The target was a pyridoxamine 5'-phosphate oxidase N-terminal domain-containing protein from bacteria.

Target sequence: MEEFKTAMGHLQEKFGNKDNLIGISTIALEPSTDGQPQPDARFVDAYYEDGAFYTVTYATTKKIQQITANPHVALCYVVDSFTATGRGENLGWVKAEKNLELAAKLREIFAEWYQDANNDEDPNTCILKVTLEQGLWNFPHEGRSTAIDFMAKTVVHKG
Starting antibody, heavy-chain and light-chain variable domains: VH: QVQLQQSGAELMKPGASVKISCKATGYTSNRHSIEWVKQRPGHGLEWIGEIIPFLGLINYNEKFKGKATFTADTSSNTAYMQLSSLTSEDSAVYYCARLLQHPYVRKIYWGQGTSVTVSS VL: DIKMTQSPSSMYASLGERVTITCKASQDINNFLSWFQQKPGKSPKTLIYRTDYLEDGVPSRFSGSGSGQDYSLTISSLEYEDMGIYYCLQLYSSRLTFGSGTKLEIK

A model of the two together, with the target as the first chain:
């Protein structure tokens, strides 16, 4: 528990209060030509808080349709080798009453581009939440890694 | 508001090396590059190259390969350019600039410039 | 490299006049064109990004237009503080290239 709180503190320090570029992989609606499930992926700008990443997108996009059908996602952060699995959830319109405080925070965090890219009056402008389940923070230059189980609230260090 | 603060003016002798710093503050997006630009009278503005921290990449203009070396310290939000084997041709004002590389918006934010004078 | 051909190289204009500066790219740059102003001894000040978006704090007398290869900066009514050198800059390619500049002087 103390190691988990420490790890969460490090994640907040690393990702908190800024616009993070992350890769999100989802399960495609259509299987591959051999009938197997197929991943799909894209980059998003995300705000991190308390074991979740939040992004503003449109409800009509492929990623939202895919997450609606299958909420399992993977994420990666290029620079420091952080990867995770989690669950995606469309929280709904940025102007929905339940979202007003979070949307205001996202407009502040994404202020460098938000109003050029988004139309808040469009009811399809929505918040995607990705709740983390398993994470791996790899420190290759130090020969170590940290595995985080967000569900069990446990941490395993290697190296 | 985004601000870029460069290190101060340098008076250098031929053959020496100089390291210019560029500290960026007031931004929230890590989707950016730090661009380096040389300006001197009669030669216009010349792109030296860029460092792209979120991709871990460095790109040099071929003209400046071997002359300029880029590094960055992400913990302090500071980028550096080192100029080696200085000659009078290196006397110029050097700018750093932060280029926001968002797919919807590309904005550039300029530092105040660093004057480098190479005396004979 | 994407060549940026800027014109005119210099001009004189009177207070209150409409001023237009042009910039031609050697290829389509998908509106990734910025305009900046530089006064003597000062750092560059961005005026316009993505062809026609006005940077915060820039007076509304400045405007940009264009598409493809052809772009313009317009000052609708020239003021004394507008003296300086104006540059275009393409941000389409990672290898940034600049116009040669337009020196604007007021009678």
């Amino acid at each position: 528990m103390e190691e988990f709180k420490t790890a969460m503190g490090h994640l907040q320090e690393k990702f908190g209060n800024k616009d993070n570029l992350i890769g999100i992989s989802t399960i495609a609606l259509e299987p591959s030509t051999d009938g197997q499930p197929q991943p799909d992926a894209r980059f998003v700008d995300a705000y991190y808080e308390d074991g979740a990443f939040y992004t503003v997108t449109y409800a009509t996009t492929k990623k939202i349709q895919q997450i609606t059908a299958n909420p399992h996602v993977a994420l990666c952060y290029v620079v420091d080798s952080f990867t995770a699995t989690g669950r995606g959830e469309n929280l709904g319109w940025v102007k929905a009453e339940k979202n007003l405080e979070l949307a205001a925070k996202l407009r502040e965090i994404f202020a460098e581009w938000y109003q050029d890219a988004n139309n808040d009056e469009d009811p399809n402008t929505c918040i995607l939440k990705v709740t983390l389940e398993q994470g791996l923070w790899n420190f290759p230059h130090e020969g170590r890694s940290t595995a985080i189980d967000f569900m069990a609230k446990t941490v395993v260090h290697k190296g | 508001q985004v601000q870029l603060q460069q290190s101060g003016a340098e008076l250098m002798k031929p053959g020496a090396s100089v390291k210019i710093s560029c500290k960026a503050t007031g931004y929230t997006s890590n989707r950016h590059s730090i661009e380096w630009v040389k300006q001197r009278p009669g030669h216009g503005l010349e792109w030296i190259g860029e460092i792209i921290p979120f991709l871990g990449l460095i790109n040099y203009n071929e003209k400046f390969k071997g002359k300029a070396t880029f590094t960055a310290d992400t913990s302090s939000n500071t980028a550096y350019m080192q100029l080696s084997s200085l000659t009078s041709e290196d006397s110029a004002v050097y700018y750093c600039a932060r280029l926001l590389q968002h797919p919807y918006v590309r904005k550039i934010y300029w530092g105040q410039g660093t004057s480098v004078t190479v005396s004979s | 490299d994407i060549k940026m051909t800027q014109s005119p190289s210099s001009m004189y204009a009177s207070l209150g006049e409409r001023v237009t500066i042009t910039c031609k790219a050697s290829q389509d740059i998908n509106n990734f064109l910025s305009w900046f102003q530089q006064k003597p001894g000062k750092s560059p000040k961005t005026l316009i990004y993505r062809t026609d978006y006005l940077e915060d704090g820039v007076p509304s007398r400045f405007s940009g237009s264009g598409s493809g290869q052809d772009y313009s900066l317009t000052i609708s009514s020239l003021e004394y503080e507008d003296m300086g050198i104006y540059y275009c800059l393409q941000l389409y390619s990672s290898r940034l290239t600049f116009g040669s500049g337009t020196k604007l002087e007021i009678k």

Every structure and every outcome I describe here was computed by a model; none was measured in an experiment.

The first mutant was heavy-chain R31S, in the first heavy-chain CDR, counting residues sequentially along each chain. Binding-wise, it was predicted to be impaired. R31 had rested on target L21 and formed a salt bridge with target D45. The model could not place S31 confidently against either. Serine is short and uncharged, so the likely reason is that nothing was left to answer the acid at D45. The working design kept R31.

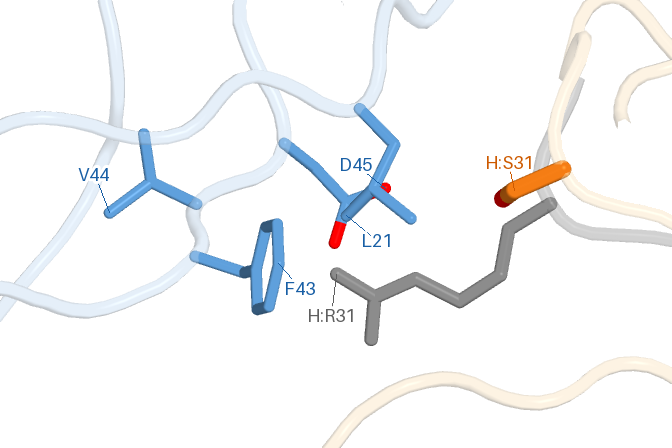
Heavy-chain R31S, old side chain in gray and new one in orange, with target residues L21, F43, V44 and D45 in blue. Each close-up shows one of several predicted models, with close polar atoms joined by dashes; some don't hold up in repeat predictions, and the text doesn't count them.

Next came heavy-chain T28N, three positions earlier in the same loop. Taken alone, this mutant was predicted to bind about as tightly as the working design. T28 had paired backbone to backbone with target D19, and its side chain had hydrogen-bonded to the backbone of target I109. N28 had no confidently modelled contact. Asparagine is polar, like threonine, which may be why so little changed, though the contacts themselves don't settle it. The mutation was not carried forward.

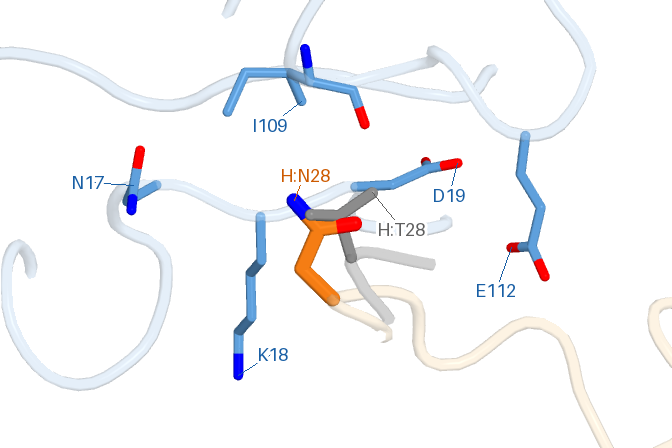
Heavy-chain T28N beside target residues N17, K18, D19, I109 and E112.

Then heavy-chain N30D, still in that first CDR. Predicted affinity after this mutation stood above that of the working design. N30 had made a single hydrogen bond, to target Y77. D30 kept that bond and added a salt bridge with target K18, a backbone pairing with D19 and a side-chain hydrogen bond to the backbone of L21, while lying against N20, L21 and Y77. Nearby, heavy-chain Y27 picked up contact with target E108, while T28 and S29 each lost a hydrogen bond. The simplest inference is charge: an acid now faced a lysine. D30 became part of the working design.

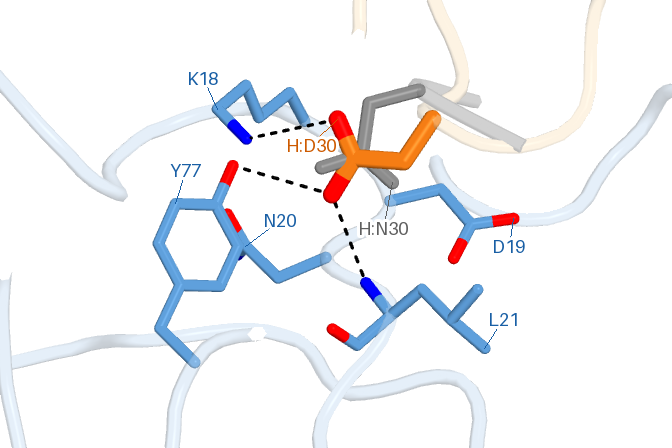
Heavy-chain N30D with target residues K18, D19, N20, L21 and Y77.

Heavy-chain F54K moved us to the second heavy-chain CDR. Binding-wise, the mutant was predicted to be essentially unchanged. F54 had lain against target Y77 and V78. K54 gave up that aromatic contact and put a positive charge near target K18, which is positive too. On paper that looks like a poor trade, and the contacts don't explain why the prediction held level. The working design stayed with F54.

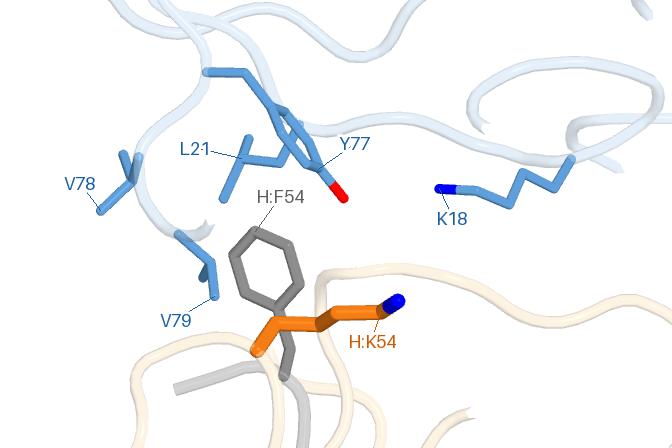
Heavy-chain F54K near target residues K18, L21, Y77, V78 and V79.

Back to position 31, with heavy-chain R31Y. This mutant was predicted to bind far less tightly than the working design. By now R31 touched both L21 and D45 on the target and still held its salt bridge with D45. Y31 had no settled placement there. Tyrosine offers a ring and a hydroxyl but no positive charge, and the missing charge is again the plainest explanation. R31 stayed.

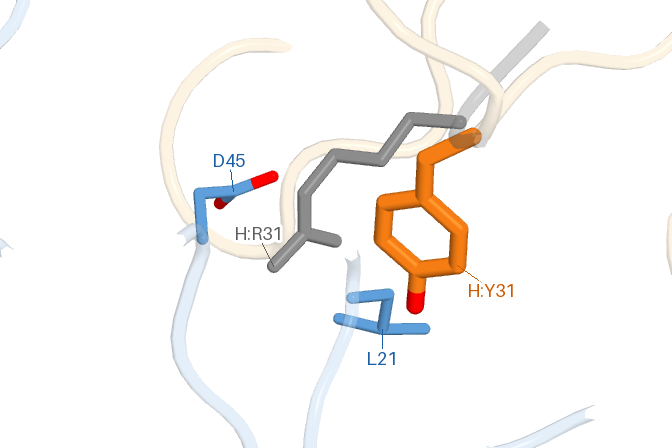
Heavy-chain R31Y with target residues L21 and D45.

Light-chain E55M came next, in the second light-chain CDR. Predicted affinity after the mutation stood level with that of the working design. Neither E55 nor M55 had a steady contact with the target, so a neutral result is what one would expect. A few heavy-chain contacts did shift: Y27 lost E108, D30 lost its bond to the backbone of L21, and T28 regained the backbone of I109. The mutation was left out.

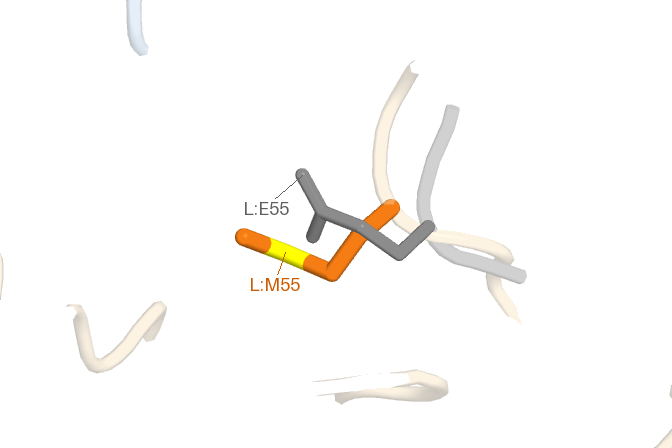
Light-chain E55M, with no target residue close enough to be drawn.

Heavy-chain R31F asked what a purely hydrophobic ring would do at position 31. Binding-wise, the mutant was predicted to be impaired. Phenylalanine might in principle have rested on target L21, but the model found no confident position for it, and the salt bridge with D45 was gone. An uncharged ring seems a poor substitute for arginine beside that acid. The working design was unchanged.

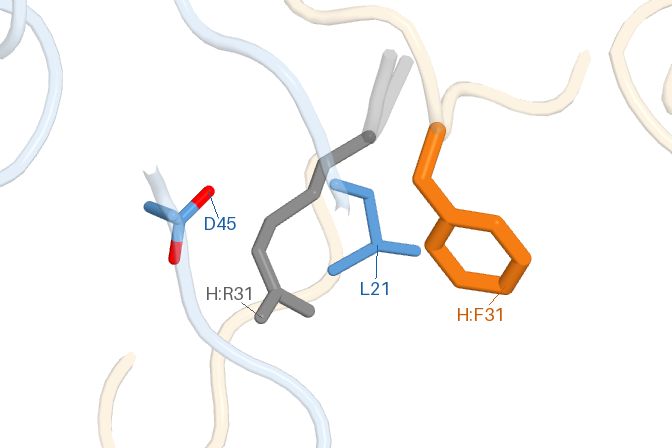
Heavy-chain R31F with target residues L21 and D45.

The next mutant carried two heavy-chain mutations together, R31I + K107Y, the second in the third heavy-chain CDR. The pair was predicted to bind far less tightly than the working design. R31 had its usual contacts with L21 and D45. K107 had hydrogen-bonded to the backbone of target E112 and formed a salt bridge with target D116. Neither I31 nor Y107 was placed with confidence. Two positive charges facing acids had gone at once, which may explain the drop, but this mutant can't say how much each mutation cost. Both were dropped.

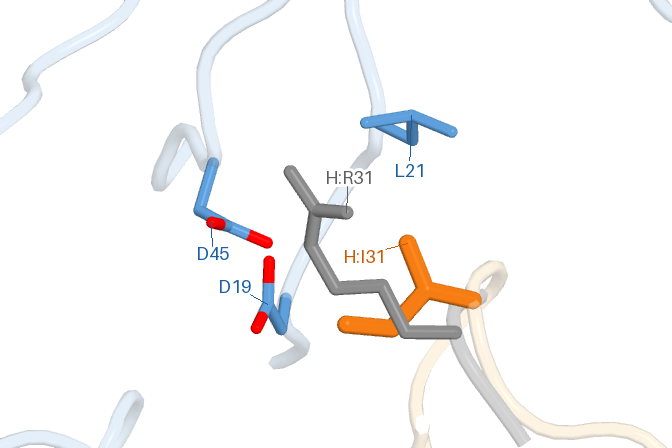
Heavy-chain R31I, from the double mutant, with target residues D19, L21 and D45.

Heavy-chain R98D, in the third CDR, reversed a charge. Predicted affinity after this mutation stood far below that of the working design. R98 had formed a salt bridge with target E112. D98 had no confident contact, and aspartate would bring a negative charge towards a glutamate. Repulsion, on top of the lost salt bridge, is a reasonable inference. R98 was kept.

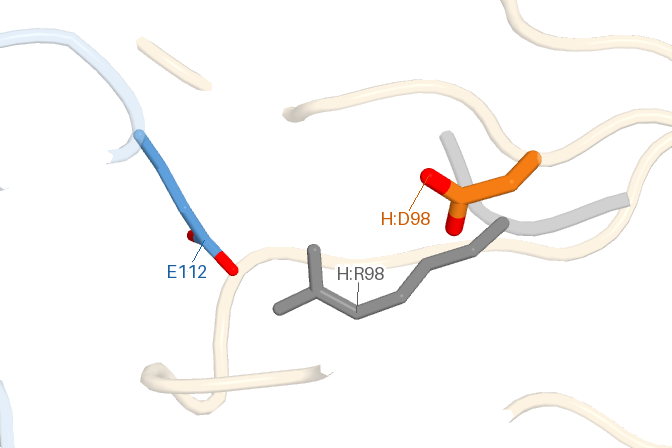
Heavy-chain R98D with target residue E112.

Two positions along the same loop was heavy-chain L100F. Binding-wise, the mutant was predicted to be improved. L100 and F100 lay against the same two target residues, E112 and W113, so the gain did not come from reaching anything new. A larger, aromatic side chain may simply suit the tryptophan better. Heavy-chain Y109 also gained a hydrogen bond to E112, while Y27 lost its contacts with E108 and D30 no longer rested on L21. F100 joined the working design.

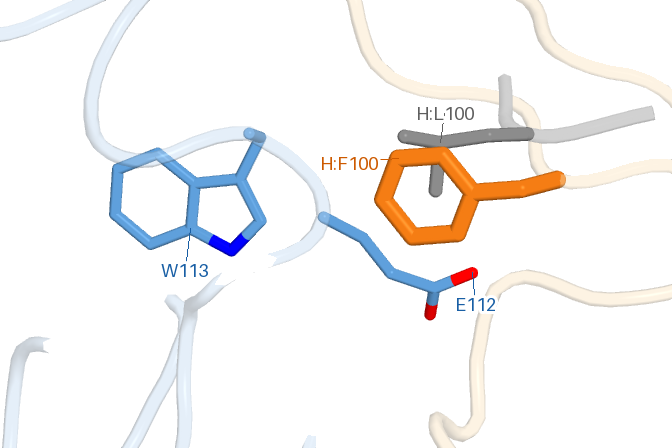
Heavy-chain L100F with target residues E112 and W113.

Heavy-chain D30G then put the mutated position 30 to the test. This mutant was predicted to bind far less tightly than the working design. D30 had been holding K18, D19, L21 and Y77 through its salt bridge and hydrogen bonds. For G30 the model gave no confident contact at all. Glycine has no side chain, so it could offer neither the charge nor the side-chain hydrogen bonds. D30 stayed.

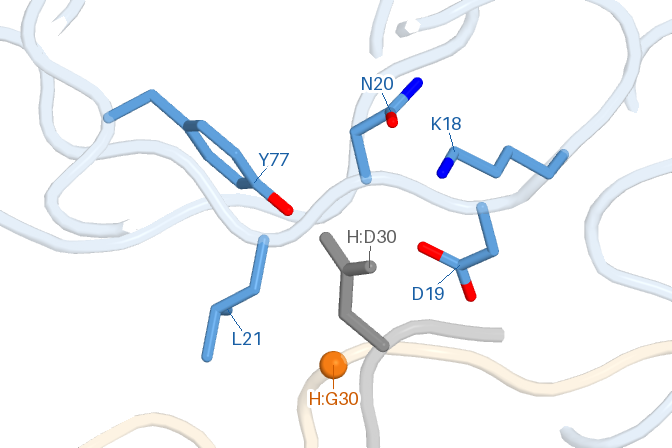
Heavy-chain D30G with target residues K18, D19, N20, L21 and Y77.

Heavy-chain T28N now came round again, this time with D30 and F100 already in place. Predicted affinity after the mutation stood above that of the working design. In this setting N28 was clearly placed. It kept the backbone pairing with D19, hydrogen-bonded through its side chain to the backbone of target N17 and lay against K18. D30 also regained its contact with L21. The same mutation had been neutral earlier, so its value seems to depend on its surroundings, though nothing here shows which neighbour mattered. N28 was carried forward.

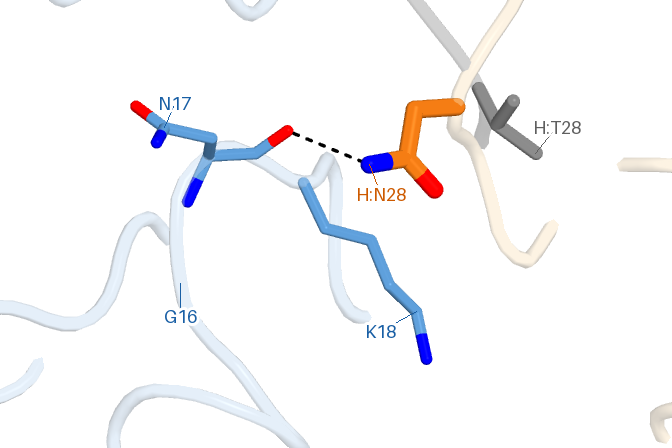
Heavy-chain T28N with target residues G16, N17 and K18.

On the light chain, Y53R changed a residue in the second CDR. Binding-wise, the mutant was predicted to be improved. Y53 had made only marginal contact with target D116, whereas R53 formed a salt bridge with it. A positive charge facing an acid is the natural reading. R53 went into the working design.

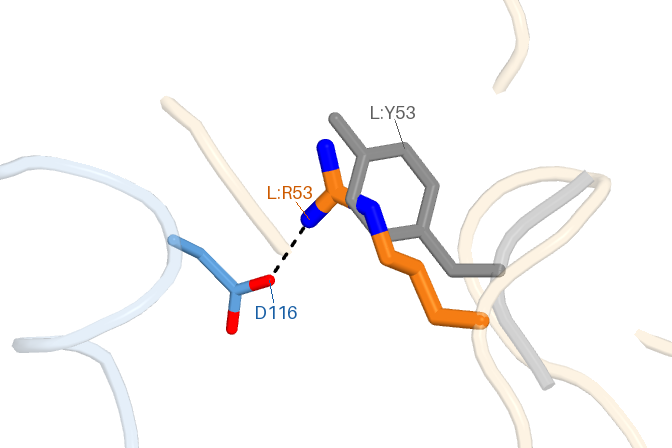
Light-chain Y53R with target residue D116.

Heavy-chain K107N took position 107 by itself. This mutant was predicted to bind about as tightly as the working design. K107 had hydrogen-bonded to the backbone of E112, and N107 had no steady contact. Elsewhere, N28 lost its bond to N17 and Y109 its bond to E112, while Y27 came to rest on A111 and E112, and Y104 on D116. Those gains may have offset the losses. The working design kept K107.

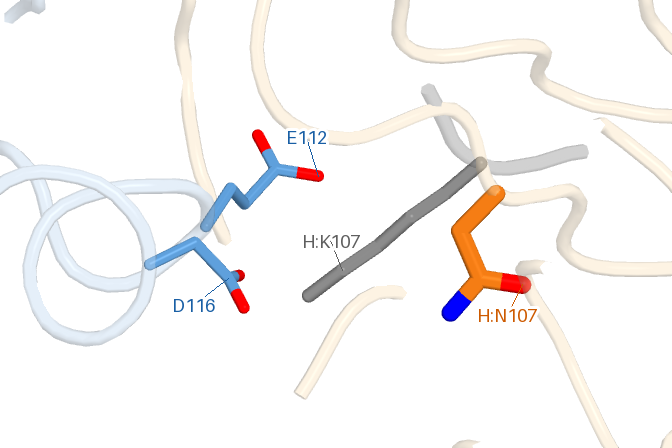
Heavy-chain K107N with target residues E112 and D116.

Heavy-chain S29Y placed a large ring in the first CDR, between N28 and D30. Predicted affinity after this mutation stood far below that of the working design. Oddly, Y29 still lay against target D19, just as S29 had, and heavy-chain H102 even gained a hydrogen bond to D45. F54 lost its contact with V78. The listed contacts don't account for so large a drop. Tyrosine's bulk in a crowded stretch is one possible cause. S29 remained.

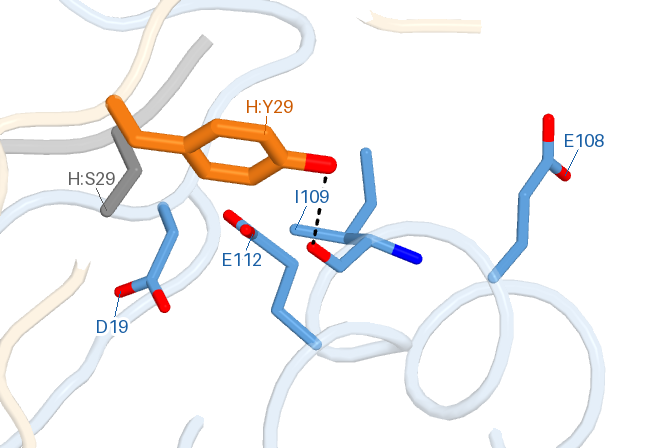
Heavy-chain S29Y with target residues D19, E108, I109 and E112.

Then came another heavy-chain pair, L55I + Y104V, in the second and third CDRs. Binding-wise, the double mutant was predicted to be improved. Position 55 had no steady target contact before or after. Y104 had rested on target A117, and the smaller V104 lay against both D116 and A117. N28 lost its bond to N17. The compact valine may fit this patch better, but the two mutations were never separated, so neither can claim the gain. Both entered the working design.

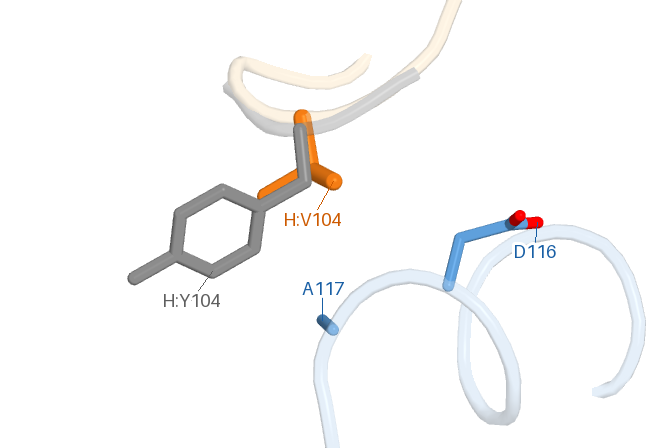
Heavy-chain Y104V, from the double mutant, with target residues D116 and A117.

That mutant was the best of the series, predicted to bind far more tightly than the starting antibody. It carried heavy-chain T28N, N30D, L55I, L100F and Y104V, plus light-chain Y53R.

Final design: VH: QVQLQQSGAELMKPGASVKISCKATGYNSDRHSIEWVKQRPGHGLEWIGEIIPFIGLINYNEKFKGKATFTADTSSNTAYMQLSSLTSEDSAVYYCARLFQHPVVRKIYWGQGTSVTVSS VL: DIKMTQSPSSMYASLGERVTITCKASQDINNFLSWFQQKPGKSPKTLIYRTDRLEDGVPSRFSGSGSGQDYSLTISSLEYEDMGIYYCLQLYSSRLTFGSGTKLEIK

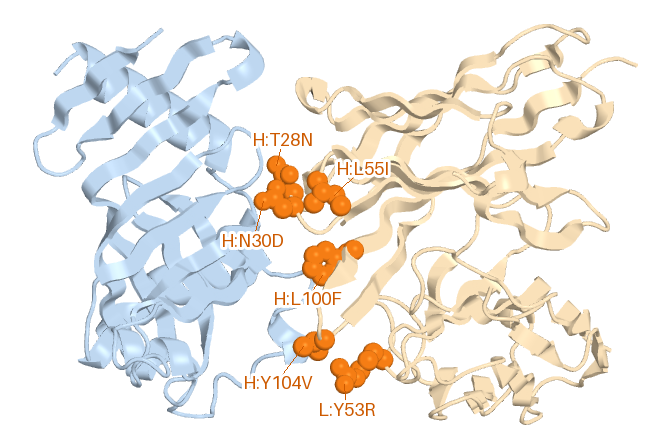
The whole final complex, target in pale blue and binder in pale orange, with the side chains that differ from the start shown as orange spheres.

So what does this target want from a binder? The predictions favor matching its charges. Its acids, D45, E112 and D116, were met by heavy-chain R31, heavy-chain R98 and light-chain R53. At heavy-chain 31, serine, tyrosine and phenylalanine each lost ground, as did isoleucine alongside a second mutation, so arginine is the one to keep. At heavy-chain 98, avoid an acid. The target's lysine, K18, calls for the opposite: aspartate at heavy-chain 30, and not glycine.

Around W113, an aromatic side chain at heavy-chain 100 was favored over leucine. Heavy-chain 28 suited asparagine, but only once other changes were in place. Heavy-chain 29 is best left small, since tyrosine there was costly. Valine at heavy-chain 104 is promising, with the caveat that it arrived together with L55I.

Some positions looked forgiving. Heavy-chain F54 tolerated lysine, heavy-chain K107 tolerated asparagine, and light-chain E55, away from the target, tolerated methionine. The predictions favor spending effort where a side chain can meet a charge or rest on the tryptophan, and checking a neutral mutation again once its surroundings have changed.